# Fitting a Minibinder to a Helix and Its Neighbouring Loops

A site that mixes exposed hydrocarbon with polar groups poses a chemical problem: a binder must cover the greasy side chains while replacing the hydrogen bonds of any water it displaces. Here such a site lay on a dihydroneopterin aldolase/epimerase domain-containing protein from Bacteroidota, and the binder was a helical protein of 71 residues.

Target sequence: MLTTIFIDQQLVHSNIGYFEIERLVGVELAISVRVTLKSSELSDDLINSLDYSTLSKIIAAESKKSMELLETLGENILNRLEQMGIAGHQSTWLKIEKKQMLQSGLQAKGFGIELSKSYGQ

Starting design: NPSEEKVKKMLKYLKIAAKDFKDFSEEDALEELKEIAKGMKYSLGHEEFTDEEYKEIEKVFLELWKEAKKQ

Computed backbone of the complex, before any changes:
């Protein structure tokens, strides 16, 4: 059985960006995560290995670090989840969005990255 | 005085933003200012800029931005 635990669009205020002003005042990001677990049996230990509060705290903690690239934030979150040693961890999907970014005259409703990682079979 | 300290900090941020966005078109720079204003609000503990306050922020920013483009 595959079970996905997820948070959709957690809002964080993050000191991230290419421009100095972005790192000083911070920007709002929306971060979504989906952690897929494989289990052959139901167990309270499996259910308690990863919860929404832990996911939210990891996202919040990594988002407070100053950096330039969304990819770096995404990799930091993935690394924290891997370090937890989650039982049955099949895959993680992560999306980081900024609602508006104007660069070189481009306009869009939002910009962001998606990261996906699988942990074997 | 918190109000004076906040105004000085806002001016510092607007100067940095003007330098960061000096190569943007005016339209693009003003659009980015909307996002910077949200960050300034959060950073300074200010709840909401009135329309009049934001118009003044835009005016000061454009003056600083035009000066930054000369350099």
């Amino acid at each position: 059985m595959l079970t996905t635990i997820f948070i959709d669009q957690q809002l964080v205020h993050s000191n991230i960006g290419y421009f100095e002003i972005e790192r000083l005042v911070g920007v709002e990001l929306a971060i979504s995560v989906r952690v897929t677990l494989k289990s052959s049996e139901l167990s309270d230990d499996l259910i308690n290995s990863l919860d929404y509060s832990t996911l939210s705290k990891i996202i919040a903690a990594e988002s407070k670090k100053s950096m330039e690239l969304l990819e770096t934030l995404g990799e930091n979150i993935l690394n924290r989840l891997e370090q937890m040693g989650i039982a049955g961890h099949q895959s993680t999907w992560l999306k980081i969005e900024k609602k508006q970014m104007l660069q070189s005259g481009l306009q869009a409703k939002g910009f962001g990255i998606e990261l996906s990682k699988s942990y074997g079979q | 005085n918190p109000s004076e300290e906040k105004v000085k900090k806002m001016l510092k941020y607007l100067k940095i933003a003007a330098k960061d966005f000096k190569d943007f078109s005016e339209e693009d720079a003003l659009e980015e200012l909307k996002e910077i204003a949200k960050g300034m609000k959060y950073s300074l503990g200010h709840e909401e800029f009135t329309d009049e306050e934001y118009k003044e922020i835009e005016k000061v920013f454009l003056e600083l931005w035009k000066e930054a483009k000369k350099q």

Every structure and outcome here reflects a computational prediction, with nothing measured at the bench.

At the start, binder Tyr13, Ile16, Ala17, Phe21 and Ile36 surrounded target Ile21, while binder Asp20 hydrogen-bonded to the backbone of target Glu20 and Ile21. Each variant was made from, and compared with, the best design so far, called the working design.

## 1. Ile36His and Gly39Tyr

Ile36His with Gly39Tyr seemed to hurt predicted binding. Binder Ile36 had covered target Ile21 and Val25, whereas histidine lay against target Glu22. The new tyrosine reached target Val25 through Glu28 and made a backbone hydrogen bond, which perhaps could not repay the lost hydrophobic cover.

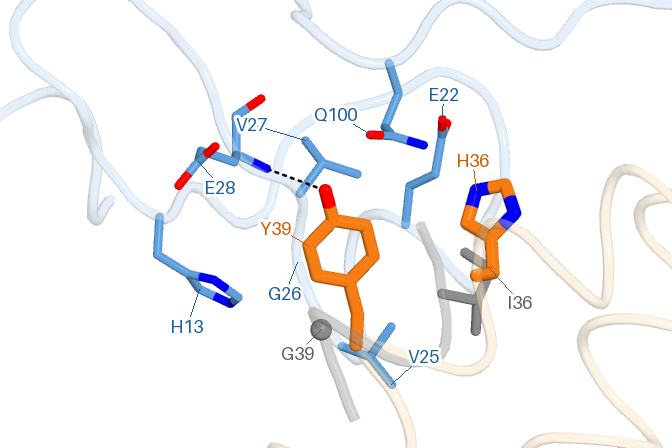
Gly39Tyr and Ile36His near target His13, Glu22, Val25 and Glu28, with old side chains gray, new ones orange and target residues blue. These views use one predicted model apiece and draw its polar contacts as dashes; some don't hold up in repeat predictions, and the text doesn't count them.

## 2. Ala17Glu and Met40Leu

Per the model, Ala17Glu with Met40Leu probably impaired recognition severely. No reliable complex emerged. Binder Ala17 had sat against target Ile21, while binder Met40 only grazed target Val25. Forcing a carboxylate against isoleucine was a plausible cause, though it was not tested alone.

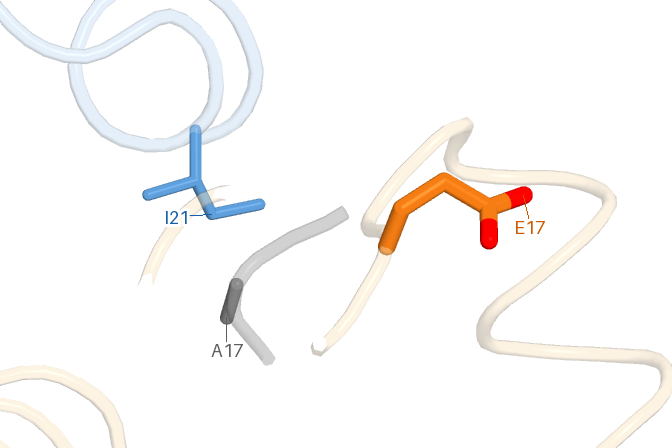
Ala17Glu beside target Ile21, with the variant laid onto the earlier design's pose.

## 3. Ile16Pro, Asp28Glu, Ile36Leu and Met40Leu

Ile16Pro, Asp28Glu, Ile36Leu and Met40Leu gave a far worse predicted binder, which could not be placed with confidence. Binder Ile16 had touched target Glu20, Ile21 and Leu24. Proline lacks a backbone NH and may have distorted the first helix, although the other mutations could have contributed.

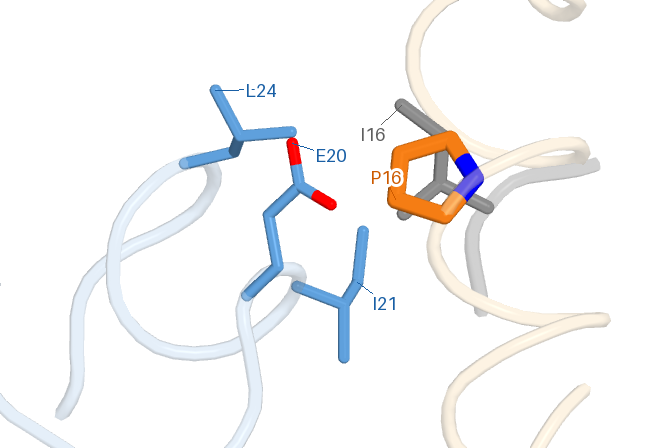
Ile16Pro with target Glu20, Ile21 and Leu24.

## 4. Tyr13Asp and Glu32Ala

The thing to know about Tyr13Asp with Glu32Ala is that it left the modelled interaction about the same. Aspartate still touched target Ile21 and Val25, while binder Ala32, Phe21 and Phe24 gained contact with target Leu102. These gains may have offset the loss of the ring. The starting sequence remained the working design.

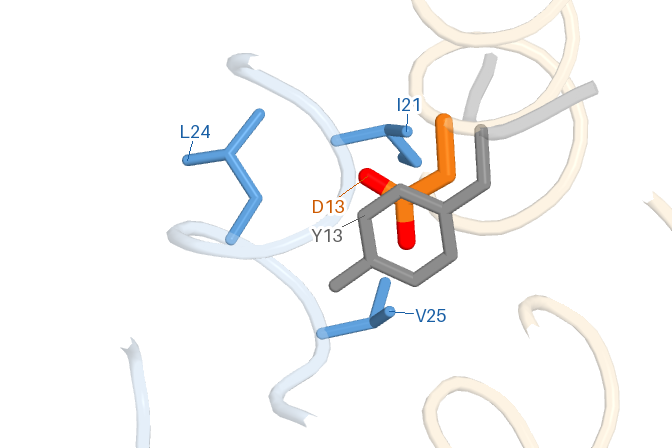
Tyr13Asp with target Ile21, Leu24 and Val25.

## 5. Glu32Asp and Ser43Lys

Glu32Asp with Ser43Lys appeared to help predicted binding. Both old side chains had only skimmed the target. The shorter aspartate rested on target Leu102 and hydrogen-bonded to the Gln103 backbone; the longer lysine lay across target Val25 and hydrogen-bonded to Asn15. Either better-matched reach could explain the gain, and both mutations entered the working design.

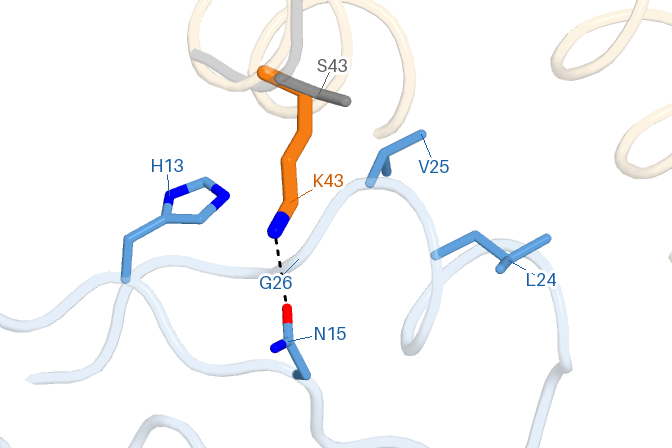
Ser43Lys with target His13, Asn15, Leu24 and Val25.

## 6. Asp20Trp and Glu35Leu

According to the model, Asp20Trp with Glu35Leu probably impaired recognition greatly, leaving no dependable pose. Binder Glu35 had contacted target Gln100 and Leu102. Binder Asp20 had bonded to the backbone where a target helix begins, and where NH groups typically need acceptors. Tryptophan cannot supply one, which suggested a reason for the loss.

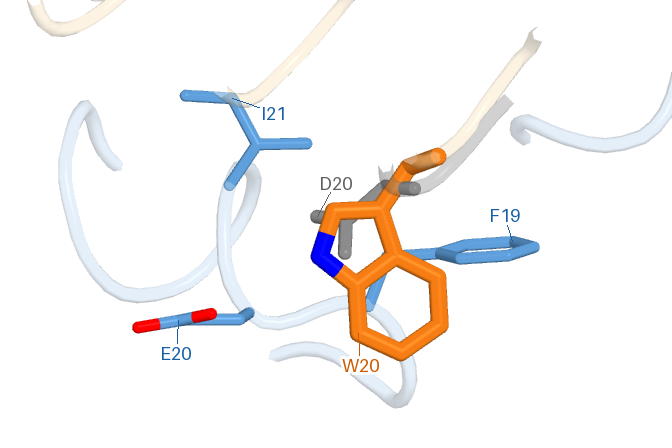
Asp20Trp with target Phe19, Glu20 and Ile21.

## 7. Asp20Glu and Asp28Leu

Asp20Glu with Asp28Leu brought essentially no change in predicted binding. Glutamate preserved the backbone hydrogen bonds, and leucine met target Gln103, but binder Ile16 lost target Glu20 and binder Ala17 lost target Ile21. Either acid apparently could serve at this position. The working design stayed as it was.

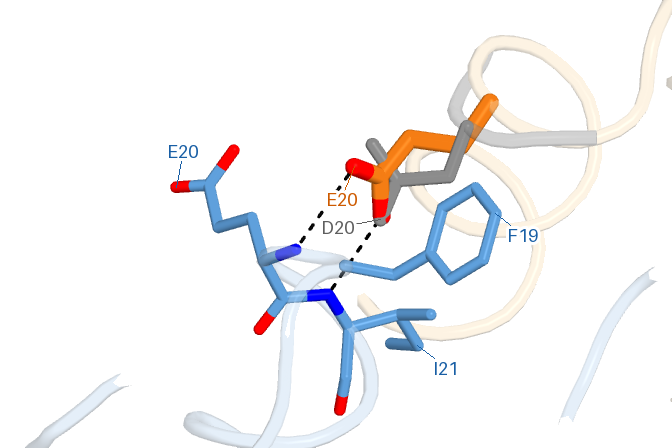
Asp20Glu with target Phe19, Glu20 and Ile21.

## 8. Phe24Leu, Glu31Gln, Asp32Thr and Gly39Asp

The main point about Phe24Leu, Glu31Gln, Asp32Thr and Gly39Asp is that they greatly weakened the computed interaction. Binder position 24 let go of target Phe19 and Gln103, and threonine touched target Met101 without bonding to the Gln103 backbone. Glutamine reached target Leu102, while aspartate pressed against target Val25 and Gly26. The missing bond and a charge beside hydrocarbon were both possible costs.

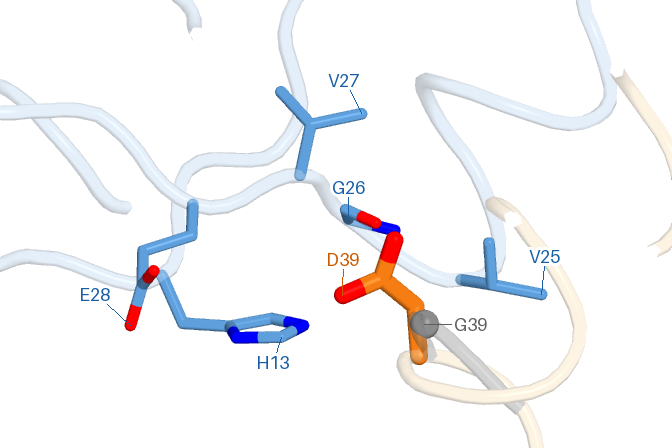
Gly39Asp with target His13 and Val25 through Glu28.

## 9. Asp23Ser and Phe24Glu

Asp23Ser with Phe24Glu seemed to hurt modelled binding. Binder Ser23 and Lys22 gained hydrogen bonds to target Gln103, but the glutamate found no stable partner, and binder Phe21 lost target Ile21 and Leu102. The added polar contacts were apparently worth less than the lost packing.

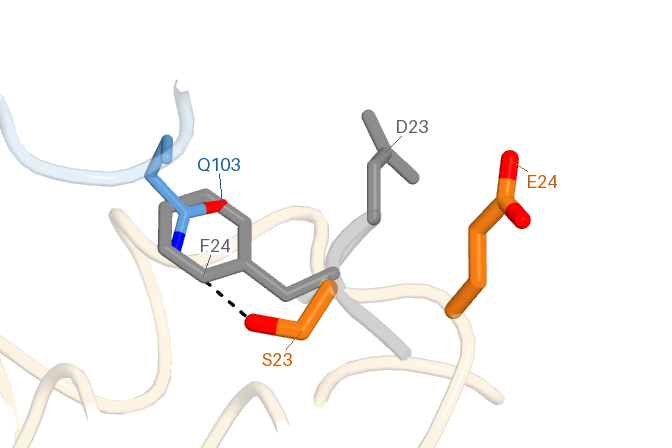
Phe24Glu and Asp23Ser near target Gln103, with the old binder laid onto the new pose.

## 10. Lys6Glu, Asp32Glu, Gly39Tyr and Lys69Arg

Per the model, Lys6Glu, Asp32Glu, Gly39Tyr and Lys69Arg probably impaired recognition. Binder positions 6 and 69 stayed off the interface. Tyrosine again spread along target Val25 through Glu28, but lengthening binder Asp32 removed its bond to the target Gln103 backbone. That loss may have outweighed the new contacts, or the tyrosine itself may have been unfavorable.

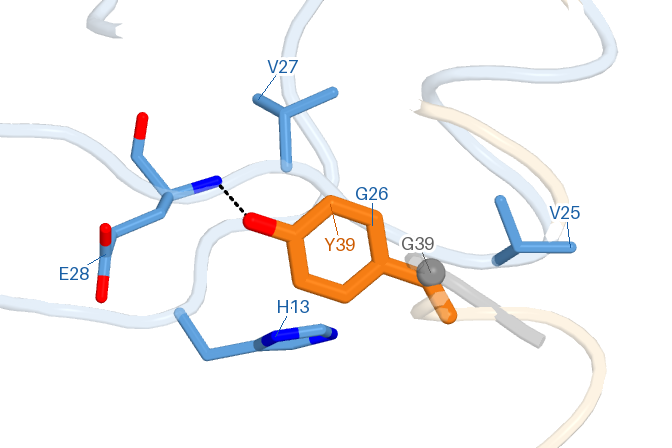
Gly39Tyr with target His13 and Val25 through Glu28.

## 11. Tyr13Trp, Asp20Glu, Phe24Ser and Asp28Leu

Tyr13Trp, Asp20Glu, Phe24Ser and Asp28Leu gave a better predicted binder. Tryptophan set a larger ring against target Ile21, Leu24 and Val25, and glutamate kept the backbone bonds. Target Gln103 now hydrogen-bonded through its side chain to binder Ser24 and Asp32, and touched binder Phe21 and Leu28.

Since Asp20Glu with Asp28Leu had been neutral in variant 7, the gain probably involved the tryptophan, the serine or their interplay with that pair. All four mutations joined the working design.

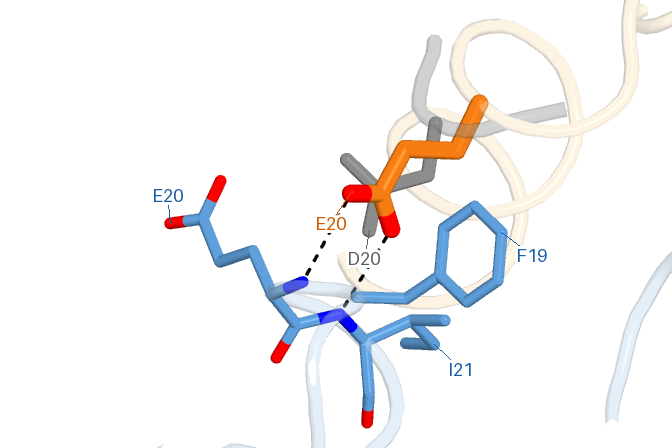
Asp20Glu with target Phe19, Glu20 and Ile21.

## 12. Ile16Val, Glu35Gln, Met40Tyr and Tyr42Lys

The thing to know about Ile16Val, Glu35Gln, Met40Tyr and Tyr42Lys is that they sharply weakened the predicted interaction. Binder position 35 lost target Leu102, yet most contacts survived, and the lysine added a salt bridge to target Glu28. The contacts did not explain so large a decline.

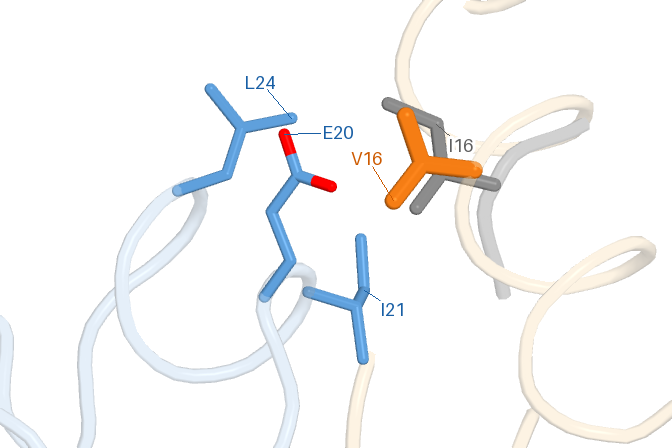
Ile16Val with target Glu20, Ile21 and Leu24.

## 13. Ala17Asn, Glu20Arg, Ile36Leu and Tyr42Arg

Ala17Asn, Glu20Arg, Ile36Leu and Tyr42Arg seemed to hurt predicted binding badly, and no trustworthy arrangement emerged. Arginine might look like a good partner for target Glu20, but it cannot accept backbone hydrogen bonds as the binder's glutamate could. Asparagine may also have crowded target Ile21.

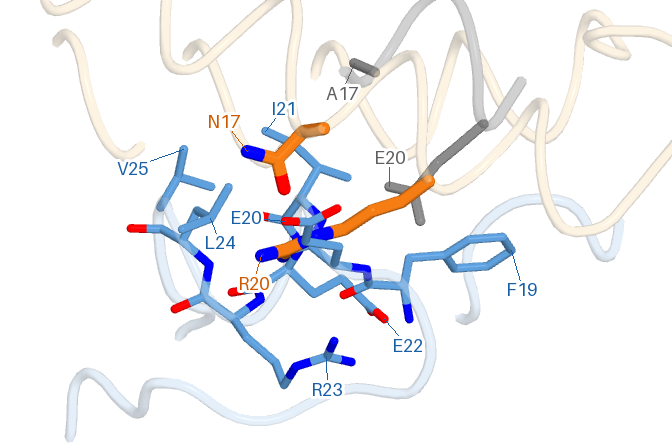
Glu20Arg and Ala17Asn near target Phe19 through Val25, with the variant laid onto the earlier design's pose.

## 14. Ile36Leu and Tyr42Thr

In the model's view, Ile36Leu with Tyr42Thr probably impaired recognition. Leucine kept target Ile21 and Val25 and added Glu22 and Leu102, while threonine still touched target His13. The contacts offered no clear explanation; altered branching or loss of the aromatic ring may have worsened the fit.

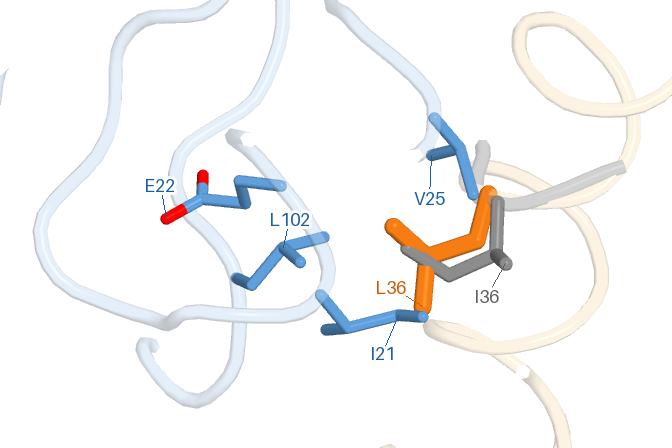
Ile36Leu with target Ile21, Glu22, Val25 and Leu102.

## 15. Glu20Gly, Ala29Glu, Tyr42Trp and Lys43Leu

Glu20Gly, Ala29Glu, Tyr42Trp and Lys43Leu produced a far worse computed binder, whose placement was uncertain. Glycine removed the carboxylate that had held the target helix backbone, and leucine removed the amine that had bonded to target Asn15. Losing both anchors plausibly unsettled the complex.

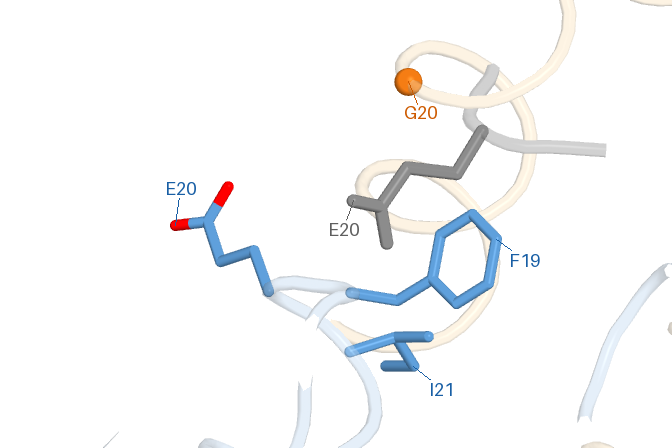
Glu20Gly near target Phe19, Glu20 and Ile21, with the variant laid onto the earlier design's pose.

## 16. Glu20Asp, Asp32Val, Ile36Leu and Lys43Glu

The main point about Glu20Asp, Asp32Val, Ile36Leu and Lys43Glu is that they greatly weakened the modelled interaction. Binder Asp20 kept the backbone bonds, and binder Glu43 bonded to target His13 and Asn15. Valine, however, could not hydrogen-bond to target Gln103, which also lost binder Phe21 and Ser24. Release of that loop was a likely contributor.

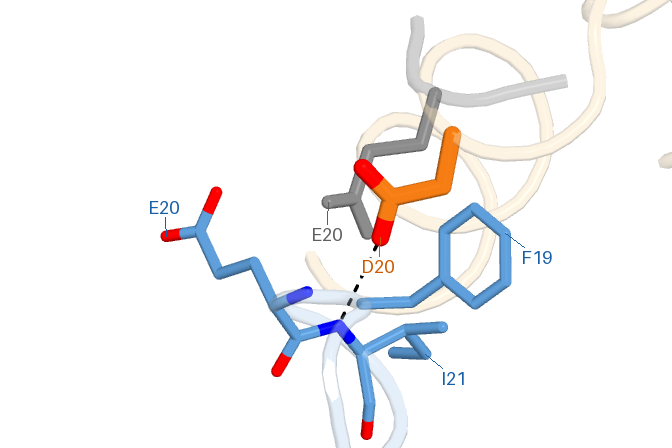
Glu20Asp with target Phe19, Glu20 and Ile21.

## 17. Glu20Ile, Ser24Tyr, Ala29Leu and Ile36Tyr

Glu20Ile, Ser24Tyr, Ala29Leu and Ile36Tyr appeared to hurt predicted binding severely. The model settled on no convincing complex. Isoleucine offered no acceptor to the target helix backbone, and the other, bulkier replacements may have crowded target Gln103, Ile21 and Val25.

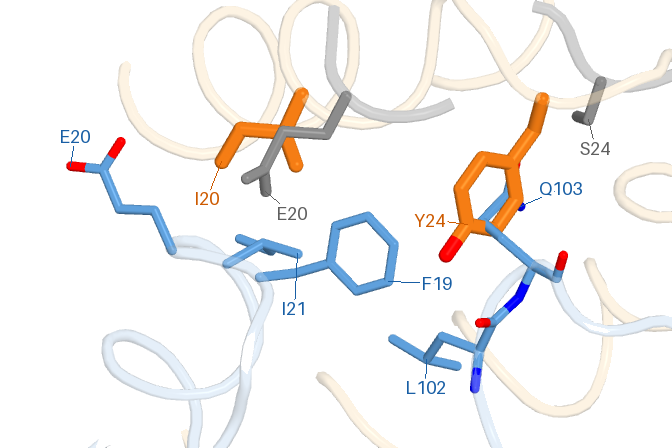
Glu20Ile and Ser24Tyr near target Phe19, Glu20, Ile21, Leu102 and Gln103, with the variant laid onto the earlier design's pose.

## 18. Glu20Asp, Leu28Asp, Asp32Gln and Gly39Glu

Per the model, Glu20Asp, Leu28Asp, Asp32Gln and Gly39Glu probably impaired recognition greatly. Binder Asp20 retained the backbone bonds, and binder Glu39 added bonds to target His13 and the Glu28 backbone. But binder Asp28 shifted to target Ser104, and binder Gln32 bonded to the target Leu102 backbone. Target Gln103 lost both as partners, along with binder Phe21 and Ser24, again suggesting its importance.

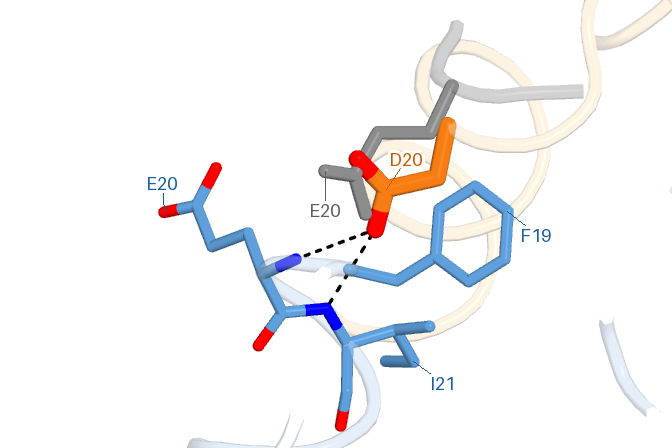
Glu20Asp with target Phe19, Glu20 and Ile21.

## What this target wants from a binder

The best design was variant 11, carrying Tyr13Trp, Asp20Glu, Phe24Ser, Asp28Leu, Glu32Asp and Ser43Lys. It was predicted to bind far better than the start, with a confidently modelled interface.

Final design: NPSEEKVKKMLKWLKIAAKEFKDSSEELALEDLKEIAKGMKYKLGHEEFTDEEYKEIEKVFLELWKEAKKQ

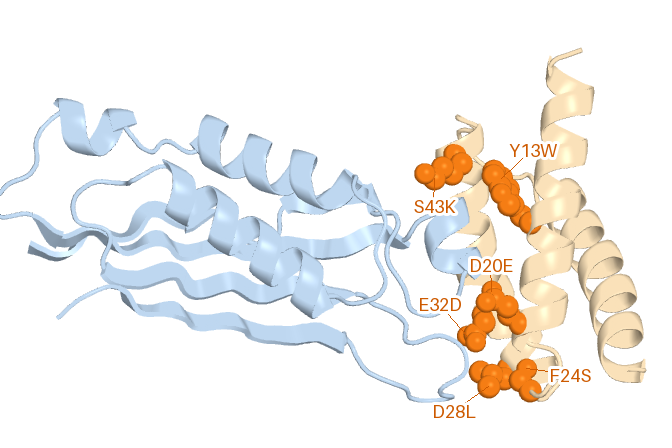
The whole final complex, with the target pale blue, the binder pale orange and side chains that differ from the start as orange spheres.

The predictions favored a carboxylate at binder position 20, facing the backbone of target Glu20 and Ile21 despite the nearby like charge. Every variant without it lacked a reliable pose, although each carried other mutations too.

They also favored hydrophobic cover over target Ile21, Leu24 and Val25, supplied by binder Trp13, Ile16, a small Ala17, Phe21, Ile36 and Met40, with some tolerance at position 13. At target Leu102 and Gln103, the preferred arrangement combined the binder's short hydrogen-bonding Asp32 and Ser24 with packing from Phe21, Leu28 and Glu35. Binder Tyr42 against target His13, and binder Lys43 reaching target Asn15, completed the interface.

The predictions disfavored combinations that put proline in the binder's first helix, enlarged its Ala17 or Gly39, or replaced its Asp32, Ile36 or Tyr42, though none of these mutations was tested alone. Extra contacts elsewhere generally did not make up for disturbing the hydrophobic patch or releasing target Gln103.